# Fitting a minibinder to a pyridoxamine 5'-phosphate oxidase domain

The surface this binder covers is a stretch of beta strands, bordered by loops and helices that carry aromatic side chains. It belongs to a bacterial pyridoxamine 5'-phosphate oxidase N-terminal domain-containing protein. The 85-residue minibinder meets it mainly through its first helix, a short strand and nearby loops.

Target sequence: MNQLISKIIQHEGAATIVTYSGGEPHLTATWNSYIELDKTGQLLIPAGGYHKTESNINSGSKLIMLIASKEVAGKQGMGTGLRLTGSAVFVAEGNVFNKTKNRFNWARAVLVFTVEKIEQLI

Starting binder: DDDDDDDDFAGGAGSEEMLDKLIKLHEALSDFMQGNKDELTADGFKNEPARAKIIAKARSLFAEPEKKYGIHVSFEFDFVPAIVQ

Predicted starting complex, target first:
């Protein structure tokens, strides 16, 4: 499954991010090209805004991410998408943040997403 | 006979319907990116009309679930310019 994540994010597209404040969903997004899959299987996402998303995470929300590509083969033909569920933290210092800041000078933090569940939708 | 642990959105508000709407929003976002790549990579300010269109699409997709379940779905699509070289 990490290999399928890597294949998908090699093709540009939007990645949708969902968190919750109680029962109320908050939807935001990033670009596939911004996502880095590290050696430990975490997804690293530069954060410029995401203030409501960060507030929800700090209050205990899980994170749901949808990634997809029409250029990667899926279950029934060309095109696949994954729903990823897990926990996240915002990191604003240290080596991971410094590397992200060098690539994205507008970043205030890195959203570090630990994937706990992977579902292939197509 | 209650298998609610398979609920995809943790919030539980009609999770299969919300997932369908999320998938459709994701498709719209991906199509928008492909159709507007140069503007999105050149200047974040120039993407305001395109961002407004995506927000309107999201509002439309989630209006029915919001009424049905008495909830509010919020959106923050602050697409920062791609600086990938």
């Amino acid at each position: 499954m990490n290999q399928l994540i890597s294949k998908i994010i090699q093709h540009e597209g939007a990645a949708t991010i969902v968190t919750y404040s109680g029962g109320e969903p908050h939807l935001t997004a990033t670009w596939n090209s911004y996502i880095e899959l590290d050696k430990t299987g975490q997804l690293l996402i530069p954060a410029g805004g995401y203030h409501k998303t960060e507030s929800n995470i700090n209050s205990g929300s899980k994170l749901i991410m949808l990634i997809a590509s029409k250029e990667v083969a899926g279950k029934q033909g060309m095109g696949t998408g994954l729903r990823l569920t897990g926990s996240a933290v915002f990191v604003a210092e240290g080596n991971v943040f410094n590397k992200t800041k060098n690539r994205f000078n507008w970043a205030r933090a890195v959203l570090v997403f630990t994937v706990e569940k992977i579902e292939q939708l197509i | 006979d209650d298998d609610d642990d398979d609920d995809d959105f943790a919030g539980g508000a009609g999770s299969e319907e919300m997932l369908d709407k999320l998938i459709k929003l994701h498709e719209a976002l991906s199509d928008f990116m492909q159709g507007n790549k140069d503007e999105l990579t050149a200047d974040g300010f120039k993407n305001e009309p395109a961002r407004a269109k995506i927000i309107a699409k999201a509002r439309s997709l989630f209006a029915e679930p919001e009424k049905k379940y008495g909830i509010h779905v919020s959106f923050e699509f602050d697409f920062v310019p791609a600086i990938v070289q």

All structures here are predicted, and the binding outcomes are computed from their interfaces rather than measured. Each design is built on and compared with the best so far, called the working design, and its substitutions carry forward only if it ranks higher. Residues belong to the binder unless marked as the target's.

## The first helix and the paired strand

What happens with H26Y and F75Y? The binder's H26, in the first helix, hydrogen bonds to target T16 and rests against target L66, I67 and A68. On the strand, F75 contacts target L27.

Result: Predicted binding is reduced. The binder shifts, and Y26 meets target A14 and A68, bonding to the latter's backbone, while Y75 stays on target L27. The loss of histidine's hydrogen bond may matter, though either substitution could be responsible.

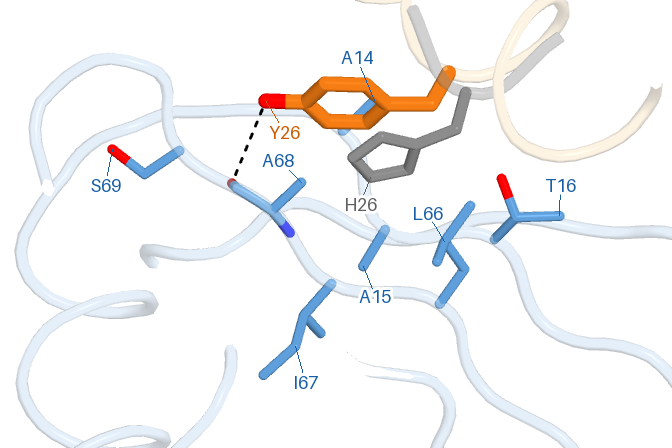
H26Y near target T16, L66 and A68, with the old side chain gray, the new one orange and target residues blue. The close-ups each come from a single predicted structure, whose polar contacts are dashed; the text counts only contacts that most of the models share.

How do the loop substitutions F9A, V73A and F79L fare? F9 contacts target V18 and Y20, V73 lies against target P25, and F79 covers target A29.

Result: The design ranks lower. A73 still reaches target P25, but A9 and L79 make no lasting contact. The smaller side chains probably bury less nonpolar surface than the rings do.

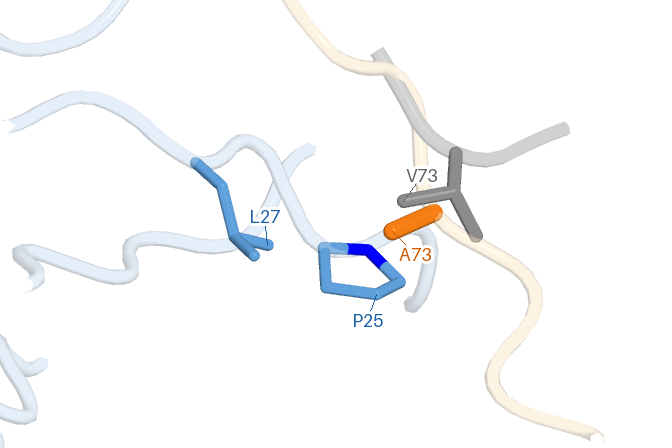
V73A beside target P25 and L27.

What about L19Y, S30E and V73I? In the first helix, L19 leans on target R83 and S30 grazes target G13 and A14. V73 touches target P25.

Result: Predicted affinity is lower. Y19 adds a hydrogen bond to target R83, E30 sits more firmly on the same neighbors, and I73 keeps its contact. However, L22 leaves target V18 and L40 leaves target W31, losses that may outweigh the gains.

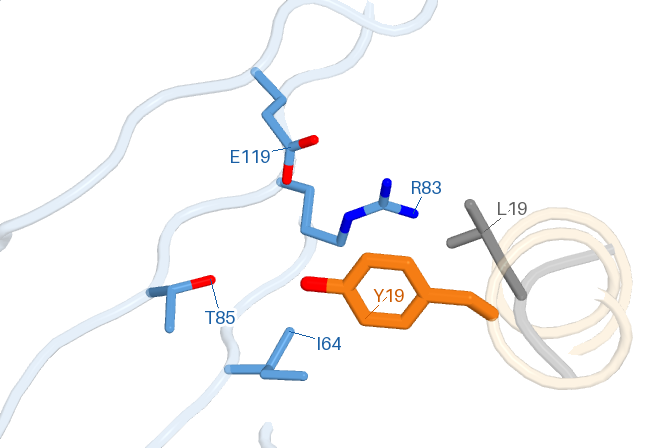
L19Y among target I64, R83, T85 and E119.

What do E76M and P81V do? Strand residue E76 hydrogen bonds to target H26 and, through its backbone, to target L27 and T28. In the C-terminal loop, the backbone of P81 bonds to target Y34.

Result: Predicted binding is essentially unchanged. Both positions disengage as the binder moves, while new backbone hydrogen bonds link H72 to target P25 and L40 to target W31, perhaps compensating.

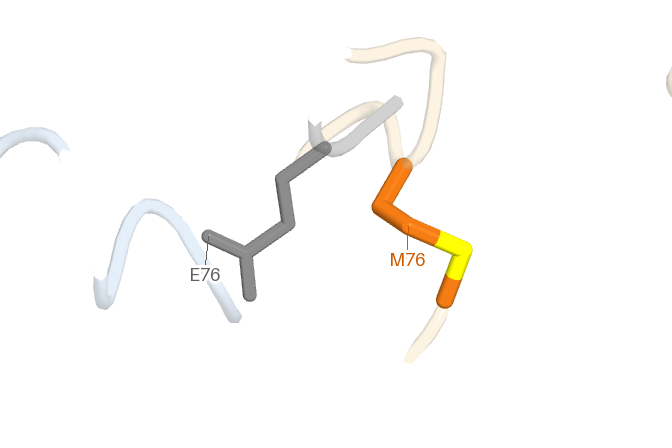
E76M, with the old binder laid onto the new pose and no target residue close enough to draw.

What follows from M33F, S74T and E76N? M33, in the first helix, lies against target A14 and W31. S74 and E76 pair backbone to backbone with the target's strand, and both bond to target H26.

Result: This design ranks far lower, and the binder cannot be placed reliably. A rigid ring may fit poorly where flexible methionine sits, or the strand pairing may suffer. The two explanations cannot be separated.

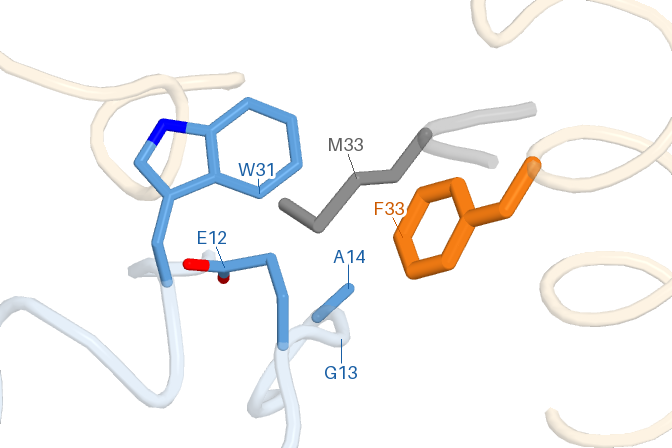
M33F laid onto the earlier pose, near target E12, G13, A14 and W31.

How does the strand region respond to V73Y and F75T? The original side chains touch target P25 and L27, respectively.

Result: The binder is predicted to bind more weakly. In an altered pose, Y73 spans both target residues, but T75 only brushes target H26 and L27. Small, polar threonine is probably a poor cover for that leucine.

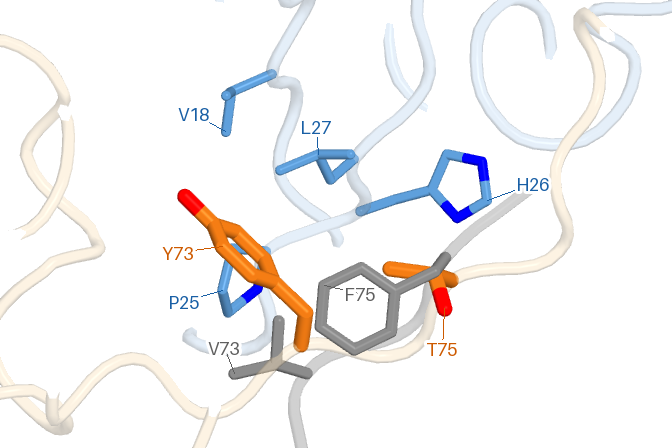
V73Y and F75T with target V18, P25, H26 and L27.

What is the effect of L22A, D31E and V80I? In the first helix, L22 contacts target T16 and V18, while D31 has no regular partner. V80 touches target W106 and makes a backbone hydrogen bond to target Y34.

Result: Predicted binding is reduced. The binder resettles with A22 against target L27, and neither E31 nor I80 engages. Lost packing in the helix or the C-terminal loop could explain the drop.

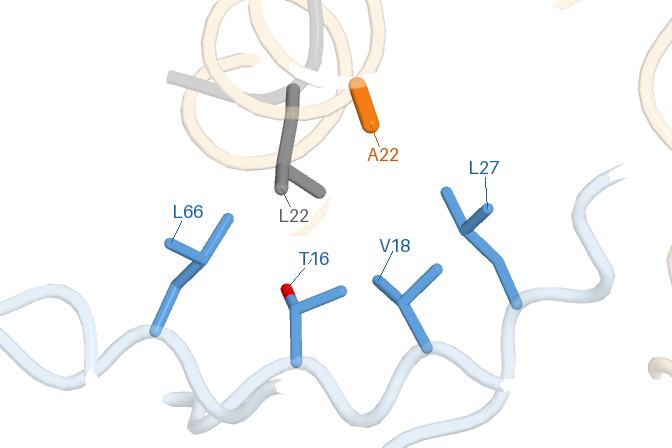
L22A near target T16, V18, L27 and L66.

## The helices and the N-terminal loop

Where do A10G, L40M and F62Q leave the design? Loop residue A10 skims target Y20, L40 in the first helix meets target W31, and F62 in the second helix meets target L27.

Result: It ranks lower. The binder moves, and M40 retains target W31, but G10 and Q62 hold no contact. Removing an aromatic partner from target L27 is a plausible cost.

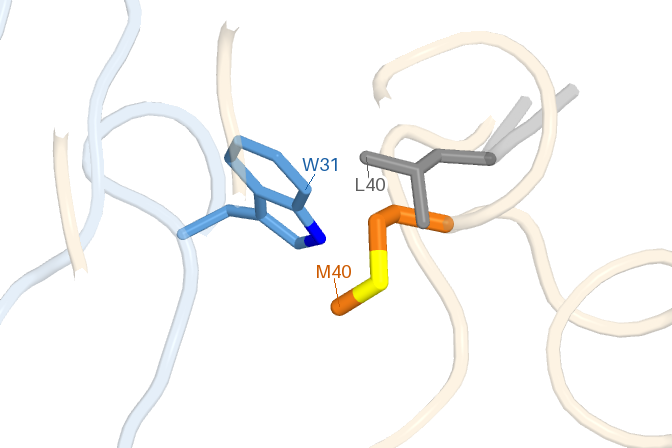
L40M beside target W31.

What comes of M18E and Q34M? Both positions lie in the first helix, and neither original residue consistently touches the target.

Result: Predicted binding is improved, and this becomes the working design. In an adjusted pose, M34 lies against target G13 and W31, while E18 just reaches target Y20. L29 also gains target T16, and E76 bonds to the backbone of target Y50. Methionine suits a tryptophan's broad nonpolar ring, although neither substitution can be credited alone.

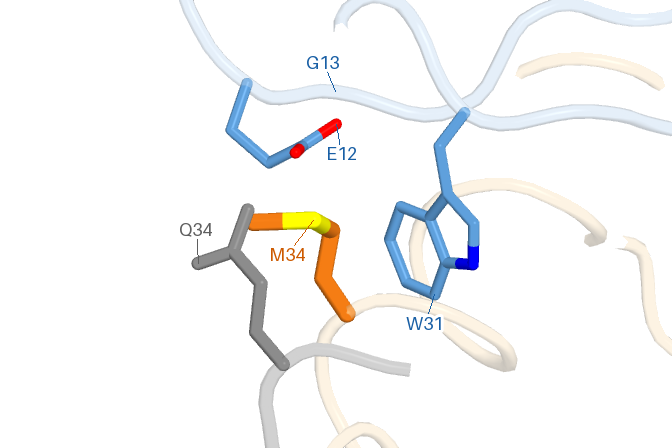
Q34M near target E12, G13 and W31, with the old binder laid onto the new pose.

With E18 and M34 in place, what do A10L and L25A change? A10 lightly touches target Y20, and L25, in the first helix, rests on target L27.

Result: Predicted affinity is lower. L10 finds target V18 as the binder shifts, but A25 loses contact and L29 leaves target T16 and A29. Shortening L25 may unseat this part of the helix.

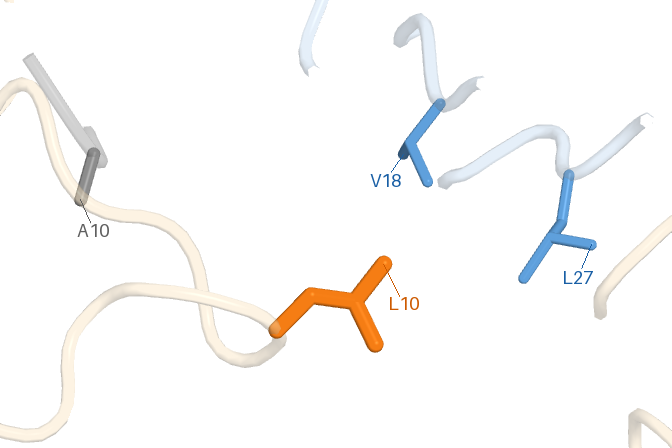
A10L near target V18 and L27, with the old binder laid onto the new pose.

How about F9L and V84D, in loops at opposite ends of the chain? In the working design, F9 has no stable partner and V84 only grazes target W106.

Result: The ranking is about the same. Neither new residue engages the target, suggesting that these positions contribute little in this pose.

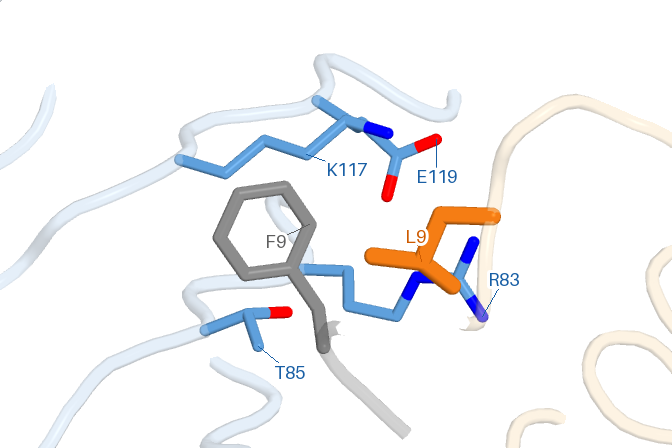
F9L near target R83, K117 and E119, with the old binder laid onto the new pose.

What happens with D6P, L29R and F79L? Loop residues D6 and F79 make no regular contact here, while L29 in the first helix sits against target T16 and A29.

Result: The design is predicted to bind far more weakly. R29 meets target T28 instead, the binder moves, and two strand hydrogen bonds disappear, from S74 to target H26 and from E76 to target L27. A long, charged side chain in a leucine's site is the likeliest cause, though it is not tested alone.

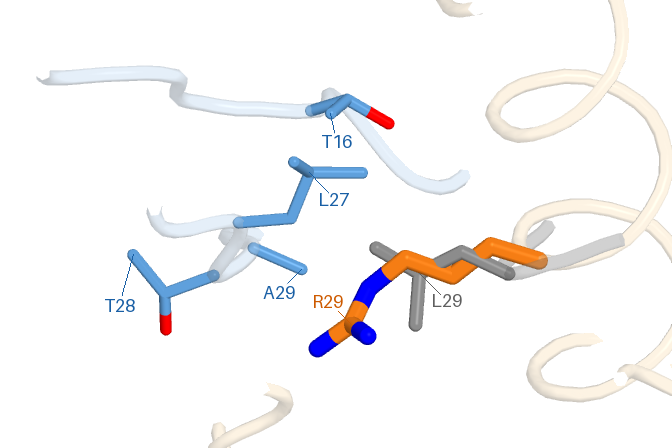
L29R among target T16, L27, T28 and A29.

How does A10L fare alongside S30D? A10 and S30 make glancing contact with target Y20 and A14, respectively.

Result: Predicted binding is about unchanged. L10 remains peripheral, and D30 hydrogen bonds to the backbone of target A14. Meanwhile E76 loses its bonds to the backbone of target Y50 and H51, so gains and losses may cancel.

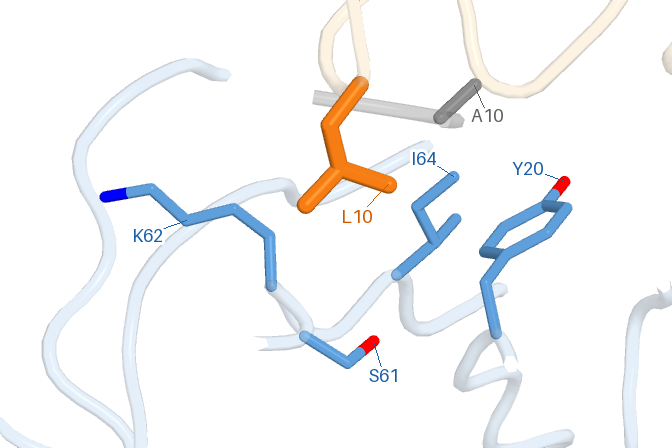
A10L near target Y20, S61, K62 and I64.

What do F9L, A10E and L40V do together? F9 has no settled contact, A10 skims target Y20, and L40 now only brushes target W31.

Result: Predicted affinity stays roughly level. None of the new residues holds the target, and S74 loses hydrogen bonds as the binder shifts. The substituted positions probably have little to lose here.

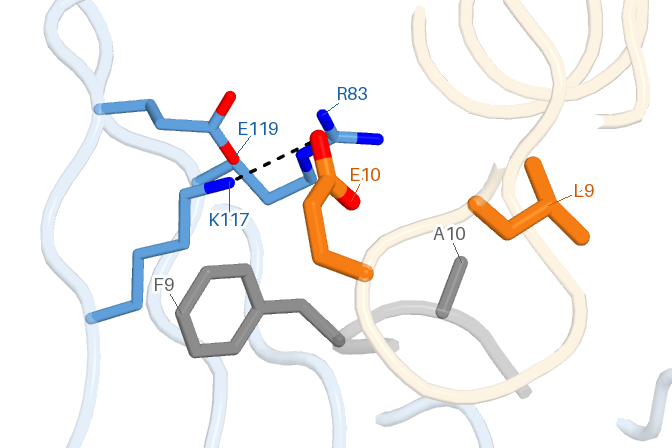
A10E and F9L near target R83, K117 and E119, with the old binder laid onto the new pose.

And D4N, L19P and L40M? D4, in the N-terminal loop, touches target K117. L19 contacts target R83 and L121, and L40 grazes target W31.

Result: The design ranks lower. M40 settles against target W31, but N4 and P19 lose their partners. Proline lacks the backbone amide hydrogen that helices use for bonding, so local distortion may contribute, as may removing a negative charge near the target's lysine.

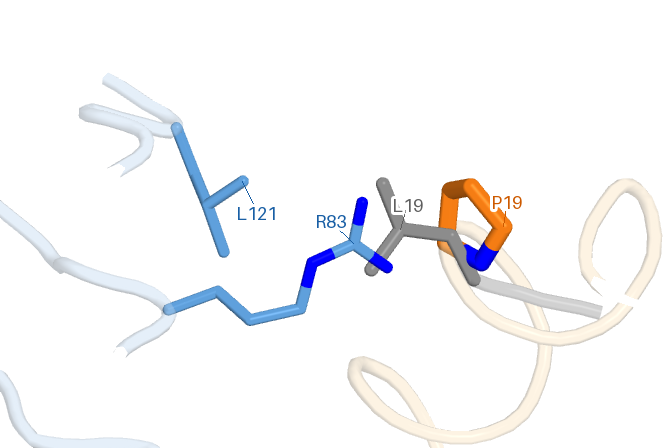
L19P beside target R83 and L121.

## The strand and the C-terminal loop

What is the effect of F75L and P81Y? F75 covers target L27, while P81 lies at the fringe of target Y34 and W106.

Result: Predicted binding is effectively unchanged. L75 keeps target L27, and Y81 only skims target W106. Leucine appears to be an adequate nonpolar replacement in this setting.

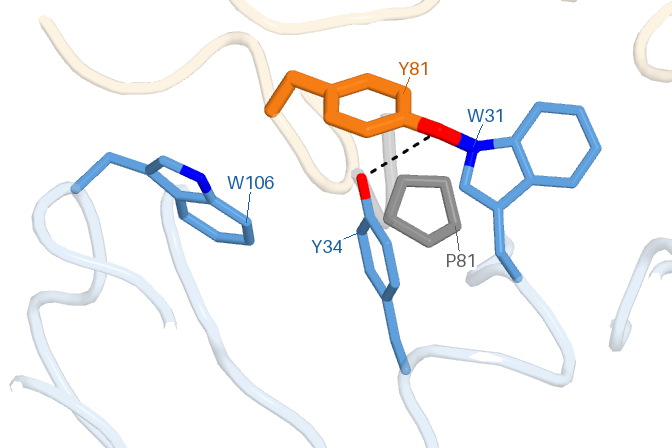
P81Y near target W31, Y34 and W106, with the old binder laid onto the new pose.

How do V73A, V80Y and A82K fare? In the working design, V73 touches target L27, V80 has no consistent partner, and A82 rests on target Y34.

Result: Predicted affinity is far higher, and all three enter the working design. The binder repositions with A73 on target P25. Y80 lies against target G48 and W106, K82 lies against target Y34, and both make backbone hydrogen bonds to that tyrosine. The new ring may anchor the loop among the target's aromatics, though its share of the gain is not isolated.

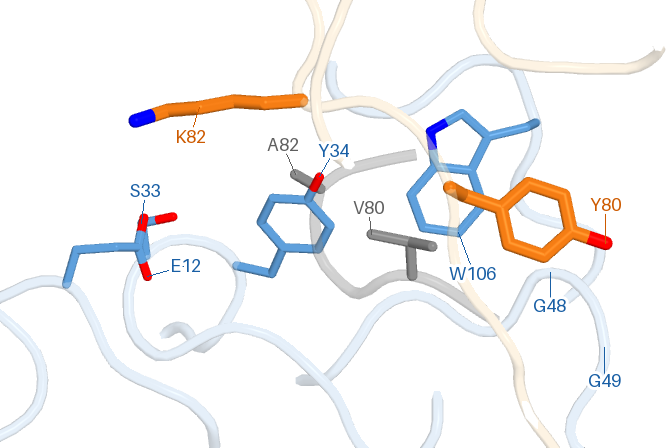
A82K and V80Y near target Y34, G48 and W106, with the old binder laid onto the new pose.

## Around target W31 and L27

From this design, what follows from G12I, M33E and F75L? Loop residue G12 brushes target Y20, M33 nestles among target A14, A29 and W31, and F75 contacts target L27.

Result: Predicted binding is greatly reduced, and no dependable arrangement of the complex emerges. Since F75L is tolerated in an earlier design, burying glutamate's charge in a nonpolar site is the leading suspect, although G12I could also contribute.

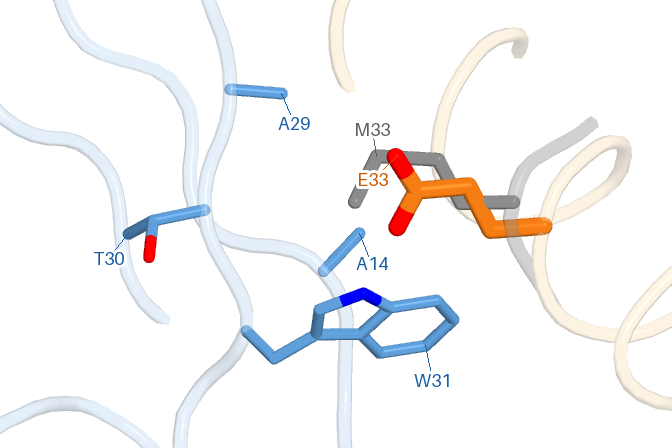
M33E among target A14, A29, T30 and W31.

What about L40I with F75L? L40 now sits against target W31, and F75 against target L27.

Result: The design ranks lower. Both new side chains keep those partners, so the local contacts do not explain the drop. Elsewhere, A13 loses its hydrogen bond to target Y20, and E76 loses contacts with target Y50 and H51, which may reflect a subtle change in fit.

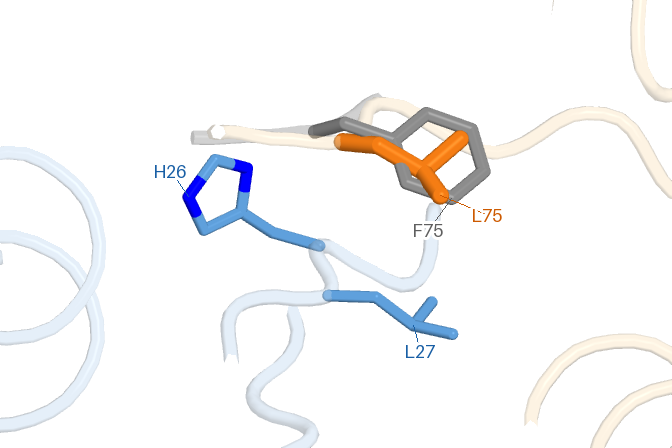
F75L beside target H26 and L27.

## What this target wants from a binder

The best design overall carries M18E, Q34M, V73A, V80Y and A82K. It ranks far higher than the start, and its interface is predicted with confidence.

Final binder: DDDDDDDDFAGGAGSEEELDKLIKLHEALSDFMMGNKDELTADGFKNEPARAKIIAKARSLFAEPEKKYGIHASFEFDFYPKIVQ

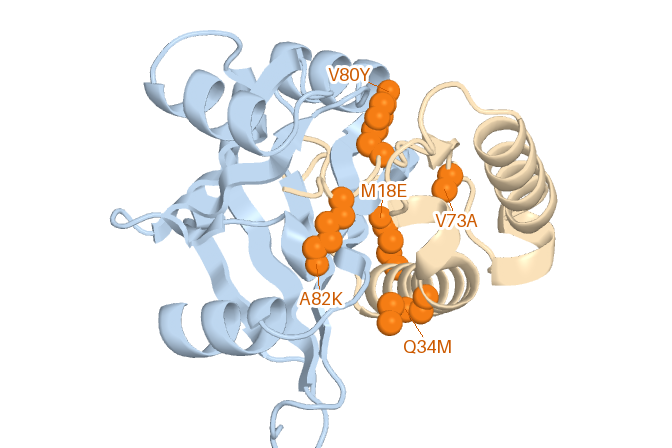
The final complex, with the target pale blue, the binder pale orange and side chains that differ from the start as orange spheres.

Because the substitutions come in groups, preferences at single positions are inferences. Along the first helix, the predictions favor a mostly nonpolar face: L19 against target R83, L25 on target L27, L29 on target A29, M33 and L40 at target W31, and M34 at target G13. Polar residues complement it, with binder H26 bonding to target T16 and E18 to target Y20.

On the strand, they favor S74 and E76 pairing with the target's backbone and a sizable hydrophobic residue at 75, with phenylalanine the safest choice. Alanine suffices at 73. E76 also bonds to the backbone of target H51, K52 and T53, although an early design with methionine there holds its rank. Beyond the strand, the favored combination places aromatic Y80 against target W106 and K82 against target Y34, supported by backbone hydrogen bonds.

The predictions disfavor designs with charge at 29 or 33, proline at 19, tyrosine at 26, alanine at 22 or 25, or polar replacements for F62 and F75. A new hydrogen bond does not by itself lift the ranking, and the favored design keeps the helix, strand and C-terminal loop engaged together.